# Reading a minibinder interface on a SPOR domain protein

The surface this binder covers is a patch of strands and loops, with a helix along one edge, on a SPOR domain-containing protein from Bacteroidota. It mixes aromatic rings, charged side chains and exposed backbone. The binder is a helical miniprotein of 93 residues.

Target sequence: MRILFLLLVFATSLMACRSGRDMAAVDPPPPPPVREPVVVDPEPEPEPEPEIPVVEEKFDFEREEDRVTQEVNRYFVILGSFRVHDNANRFKSALEQEGFTPVILLSETGFNRVSVDSYTSETDARQRVMQIRRSFPQYHDSWLLIRR

Starting binder: DKKKKLKKIKKKVEKILDEFEKEVPEIKKEILEIFDGELDEEEIEKLRELLNKLAKTKKLKKYKDKVKKLFDIINDKLGIGYSGEMINFLLNQ

Predicted starting complex, target first:
């Protein structure tokens, strides 16, 4: 045991570097593992997040109260769309129980869109979509409606 | 009565899926298996994912009217909403 410790002390002193994995690199320093200063190789982006679907269309508000408060906003975060109005109402009620304040939008194409948030800024709306997707796995397919 | 309702819906869904089964045989199988269960929250989420996979399948564009009928049945009978992927599929030019 004491002889083994003496050998370790001498090996450390001879290398003048810390003993360890990087001591093998003294002779040839290992380059950084992958991204050396290669100026022309474009690094592919890490696996991109799923893109947010975007639809631009005209729509009306189902309720006057919703129009008064939200008509200044152009960007709407949608958690679901329904052809049957009763299904949209049930979904809206479920969202209210989860703490959202959803509104129903009546699209020109005959859908009842259920929106939980709206913004004047596309960036803010996109950030909210991503926040909802992270915070509520069941709404991972939330998307963006732009009022035309 | 819930099981009888689901069996009727399964029959309608299967009839439509048969029309493009060759393109998506695994997806058809998974969808029909969902109707054999209780259709709890986890199974509803799985069904939504499978519908999104259909919406992303380029081979199904020639079956657009059939795929739309499938989405409409699921939305109407089960209250499962259209996702952005499903909407893009239906609006694709």
């Amino acid at each position: 045991m004491r002889i083994l410790f003496l050998l370790l002390v001498f090996a450390t002193s001879l290398m003048a570097c810390r003993s360890g994995r990087d001591m093998a690199a003294v002779d040839p320093p290992p380059p950084p593992p992958v991204r050396e200063p290669v100026v022309v190789d474009p690094e592919p982006e890490p696996e991109p997040e799923p893109e947010i679907p975007v639809v631009e269309e005209k729509f009306d508000f189902e309720r006057e109260e919703d129009r008064v408060t939200q008509e200044v906003n152009r960007y709407f975060v949608i958690l679901g769309s329904f052809r049957v109005h009763d299904n949209a109402n049930r979904f809206k009620s479920a969202l209210e129980q989860e703490g959202f304040t959803p509104v129903i939008l009546l699209s020109e194409t005959g859908f009842n869109r259920v929106s939980v948030d709206s913004y004047t800024s596309e960036t803010d709306a996109r950030q909210r979509v991503m926040q909802i997707r992270r915070s509520f796995p069941q709404y991972h397919d939330s998307w963006l409606l732009i009022r035309r | 009565d819930k099981k009888k309702k689901l069996k009727k819906i399964k029959k309608k869904v299967e009839k439509i899926l048969d029309e493009f089964e060759k393109e998506v045989p695994e997806i058809k199988k998974e969808i029909l298996e969902i109707f054999d269960g209780e259709l709890d929250e986890e199974e509803i989420e799985k069904l939504r994912e499978l519908l999104n996979k259909l919406a992303k399948t380029k081979k199904l564009k020639k079956y657009k009217d059939k795929v739309k009928k499938l989405f409409d049945i699921i939305n109407d009978k089960l209250g499962i909403g259209y996702s952005g992927e499903m909407i893009n599929f239906l609006l694709n030019q």

Every structure and binding outcome here is a prediction, with no measurement behind it. Each candidate is compared with the baseline, the best design up to that point.

## 1. G81→P

Binder G81, in the loop between helices 4 and 5, only grazes target S81 and F82. Swapped into the baseline, proline boosts predicted binding and is kept. Its ring rests against target G80 and F82, and probably also stiffens the loop, lowering the cost of holding it in place.

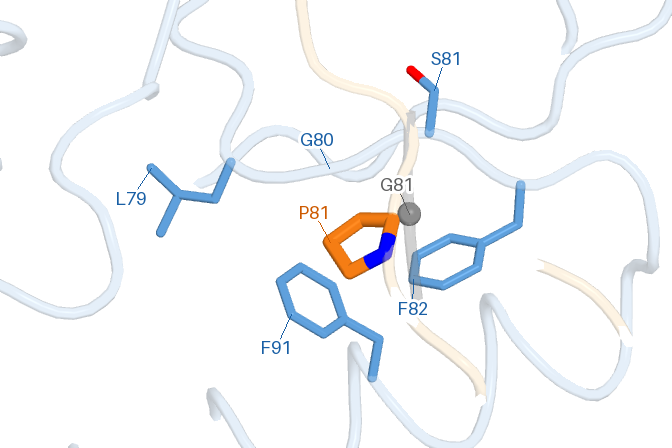
G81→P, with the old residue in gray, the new one in orange and target residues including G80, S81 and F82 in blue. Dashes in these pictures mark polar contacts in a single prediction; the discussion ignores those that don't recur across predictions.

## 2. N75→I

On binder helix 4, N75 hydrogen-bonds to the backbone of target S81 and R83, leans on target F82 and makes a backbone hydrogen bond with target N87. Predicted affinity after N75→I is reduced, so asparagine stays. Isoleucine finds no lasting contact, and binder E85 loses touch with target P53. The likely problem is that a hydrocarbon cannot replace the amide's hydrogen bonds.

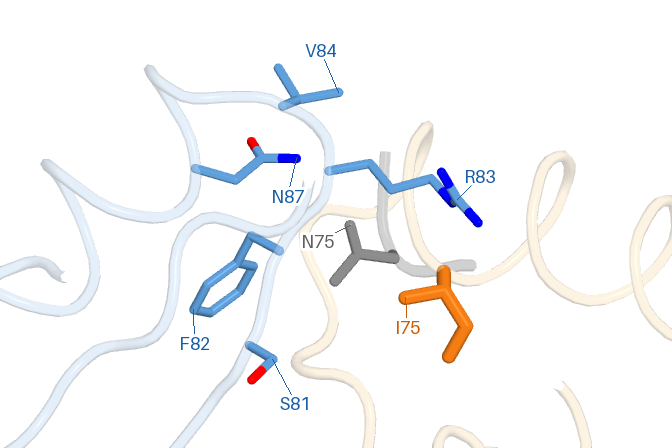
N75→I beside target S81, F82, R83 and N87.

## 3. S83→L/I87→L

Binder S83, in the loop, sits against target D141, while I87 on helix 5 meets target W143. With leucine at both, the binder shows a large loss in predicted affinity, and the pair is dropped. No reliable bound arrangement emerges, so contacts cannot explain the loss, and neither mutation can be blamed alone.

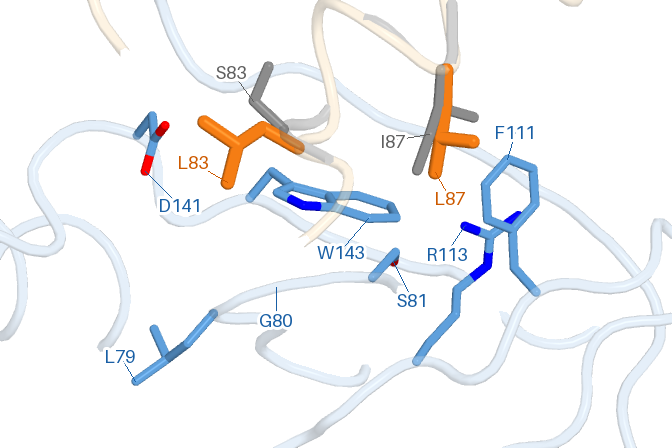
S83→L/I87→L laid onto the earlier design's pose, near target F111, D141 and W143.

## 4. P81→L

The binder's loop proline lies against target G80 and F82. Engineered into the baseline, leucine sharply loosens modelled binding, and proline is retained. The binder's placement becomes uncertain. Since glycine and proline both fare better, this site may need a compact residue or a backbone shape that leucine disfavors.

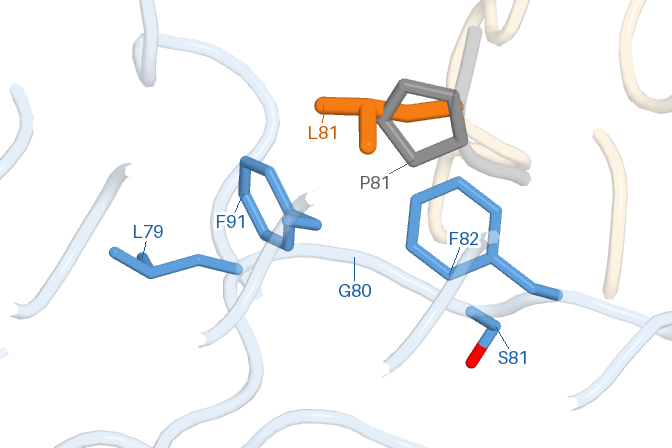
P81→L near target G80, F82 and F91.

## 5. R48→S/I87→Q

R48, on binder helix 3, forms a salt bridge with target D141, and binder I87 touches target W143. With both mutations, the complex is expected to form about as readily, and the baseline stands. Serine gives up the salt bridge, while glutamine contacts target F111 and W143 and hydrogen-bonds to target R113. Both changes may be harmless, or a gain may offset a loss.

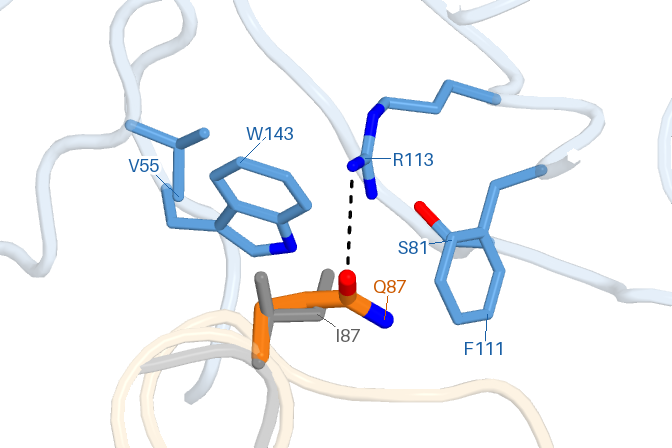
I87→Q near target F111, R113 and W143, with the old binder laid onto the new pose.

## 6. D76→E

Binder D76, on helix 4, rests on target V84 and makes a backbone hydrogen bond with target N87. Swapping in glutamate greatly boosts predicted binding, making this the baseline. E76 keeps both contacts and also reaches target R83. Its extra methylene plausibly brings the negative charge closer to that arginine, though the modelled contact is packing rather than a salt bridge.

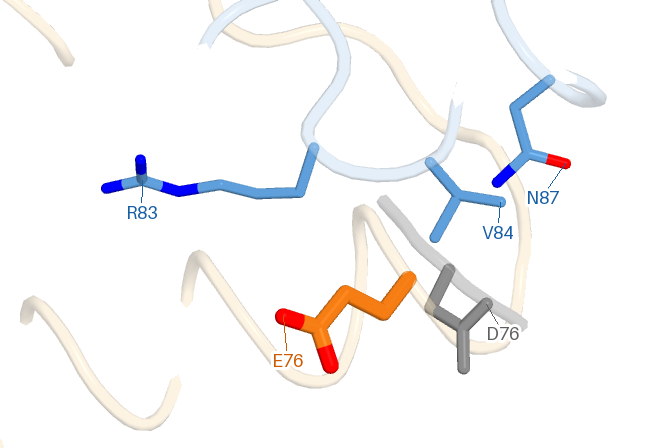
D76→E beside target R83, V84 and N87.

## 7. I87→K

Binder I87 lies against the aromatic side chain of target W143. Computed affinity after I87→K is greatly reduced, so isoleucine remains. Lysine leaves the tryptophan for target V55 and R113, putting two positive charges close together. Repulsion is a likely cause, consistent with neutral glutamine being tolerated in candidate 5. New contacts from binder E45 to target Q138 and binder R48 to target L79 do not compensate.

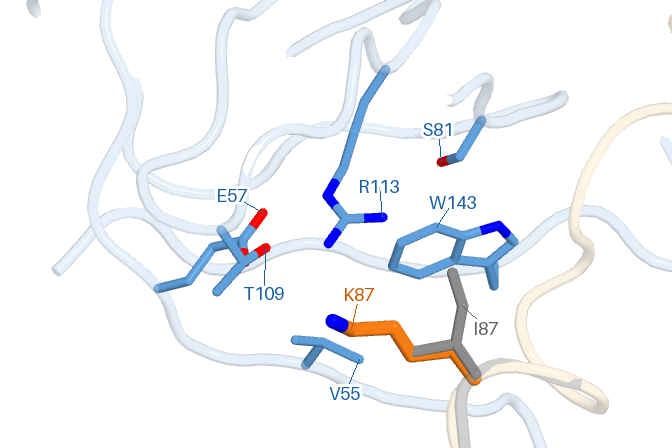
I87→K among target V55, R113 and W143.

## 8. N75→Y

Binder N75 still hydrogen-bonds with target S81, R83 and N87. After N75→Y, the binder shows a steep loss in predicted affinity, and the mutation is discarded. The candidate cannot be placed on the target with confidence. With isoleucine also losing, the simplest reading is that this stretch of target backbone suits a small amide able to both donate and accept hydrogen bonds.

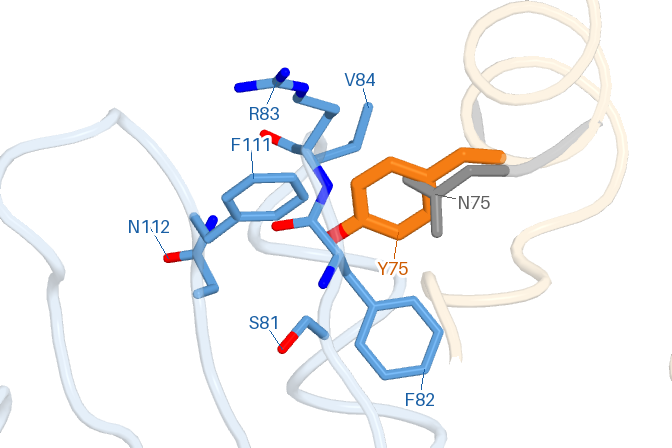
N75→Y laid onto the earlier design's pose, near target S81, F82 and R83.

## 9. N52→W

From binder helix 3, N52 hydrogen-bonds to target D141. Built into the baseline, tryptophan loosens predicted binding and is not kept. It presses against the same aspartate without the hydrogen bond, probably a poor trade for a charged group that prefers polar partners.

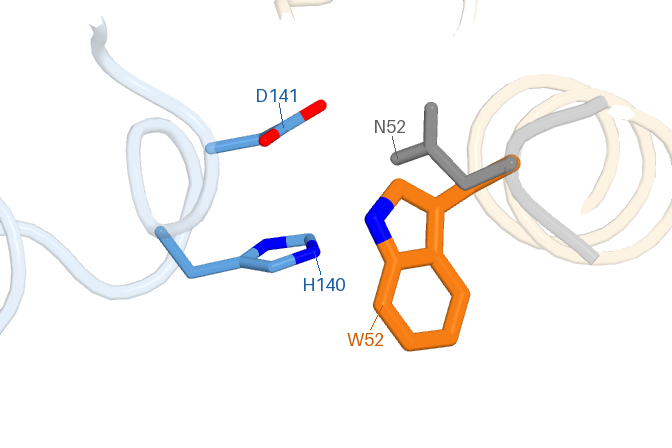
N52→W beside target H140 and D141.

## 10. E45→I

Binder E45, also on helix 3, just brushes target Q138 and H140. With isoleucine here, the complex is predicted to form more readily, and the mutation joins the baseline. I45 settles against target Q138. Elsewhere, binder R48 gains a hydrogen bond to the backbone of target L79, binder E49 meets target H140 and binder P81 reaches target F91, while binder L91 eases off target V55. The benefit may come partly from this wider reseating.

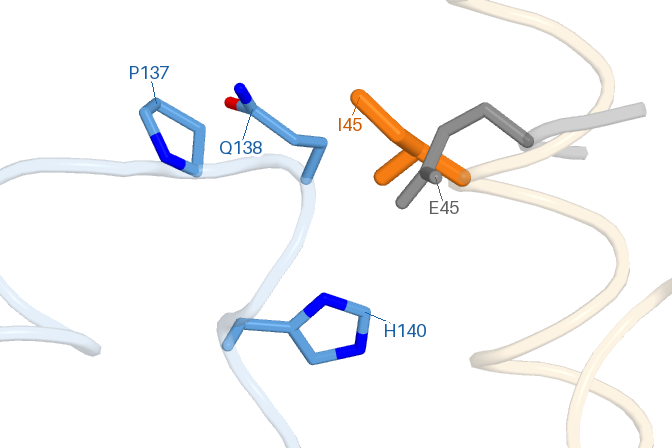
E45→I near target P137, Q138 and H140.

## 11. E41→Q

One helical turn earlier, binder E41 makes only glancing contact with target Q138. Swapping in glutamine does not appreciably alter predicted binding, so E41 stays. The contact remains just as faint, suggesting that charge matters little at this edge.

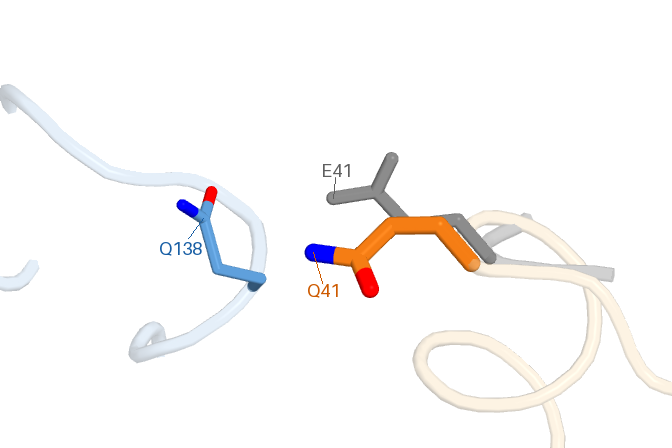
E41→Q near target Q138.

## 12. E49→K/E85→F

Binder E49, on helix 3, touches target H140, and binder E85, on helix 5, touches target P53. Predicted affinity after the pair is improved, and both are carried forward. K49 keeps the histidine contact, while F85 spans target P53 and E51. Aromatic rings often pack well against proline, and removing an acid near target E51 may ease repulsion, but neither mutation is tested alone.

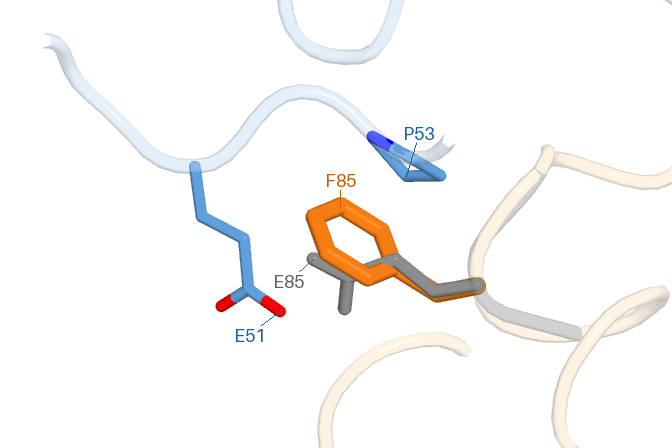
E85→F beside target E51 and P53.

## 13. K49→R/L91→I

Binder K49 rests on target H140, while L91 on helix 5 skims target V55. After both mutations, predicted affinity is roughly level with the baseline, which stays as it is. Each new residue repeats its predecessor's contact, as seems reasonable for such conservative swaps.

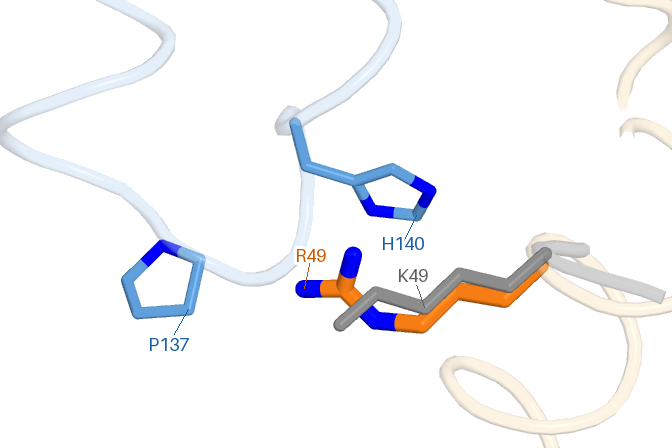
K49→R near target P137 and H140.

## 14. D72→G

On binder helix 4, D72 forms a salt bridge with target R83. Engineered into the baseline, glycine roughly preserves modelled binding and is not adopted. The bridge disappears, but binder K68 also no longer sits close to that positively charged arginine. The lost attraction and lost repulsion may cancel.

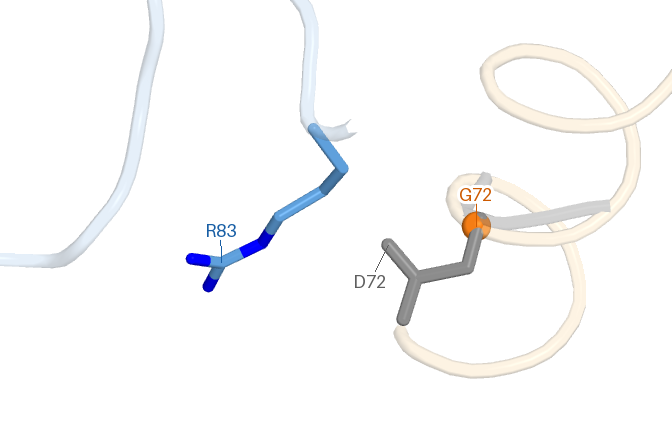
D72→G beside target R83.

## 15. K56→I

Binder K56, on helix 3, scarcely reaches target E51. With isoleucine, the complex is expected to form about as readily, and lysine is retained. I56 contacts the target's E49, while binder F85 loses target E51, possibly an even exchange.

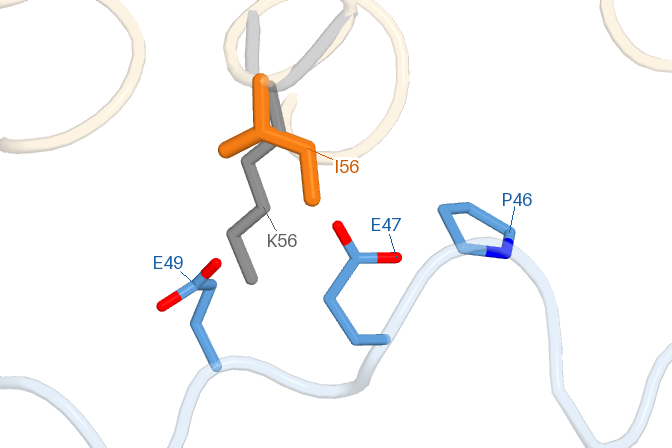
K56→I near target P46, E47 and E49, with the old binder laid onto the new pose.

## What this target wants

The best design overall is candidate 12, which carries E45→I/E49→K/D76→E/G81→P/E85→F and is predicted to bind far better than the start, with a confidently modelled interface.

Final binder: DKKKKLKKIKKKVEKILDEFEKEVPEIKKEILEIFDGELDEEEIIKLRKLLNKLAKTKKLKKYKDKVKKLFDIINEKLGIPYSGFMINFLLNQ

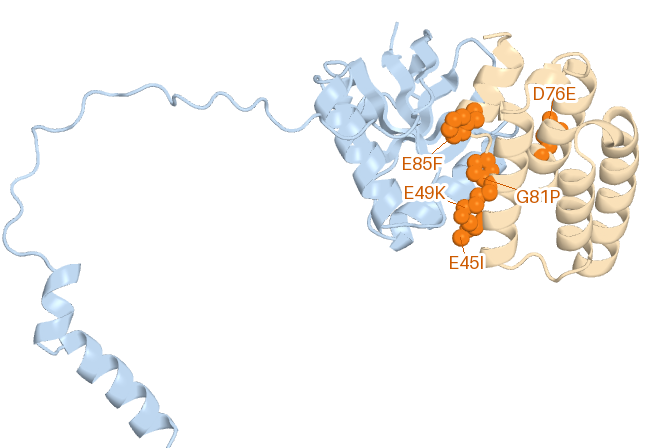
The final complex, with the target in pale blue, the binder in pale orange and side chains that differ from the start as orange spheres.

The predictions favor a close fit to the target stretch from G80 to N87. On the binder, that means asparagine at 75 for backbone hydrogen bonds, glutamate at 76 for reach and proline at 81 for compact packing. Binder Y82 pairs backbone to backbone with target S81, though it is never varied.

Around target Q138, H140 and D141, they favor isoleucine at binder position 45 and a small hydrogen-bonding residue at 52. Binder 87 suits an uncharged side chain against target W143, and phenylalanine at 85 is favored together with lysine at 49. The salt bridges from binder R48 and D72 appear less essential, though compensation may hide their value, and the swaps tried at 41, 56 and 91 make little difference.

The changes they disfavor on the binder are bulky replacements for N75 or N52, leucine at 81, leucines at 83 and 87 together, and a positive charge at 87 beside target R113.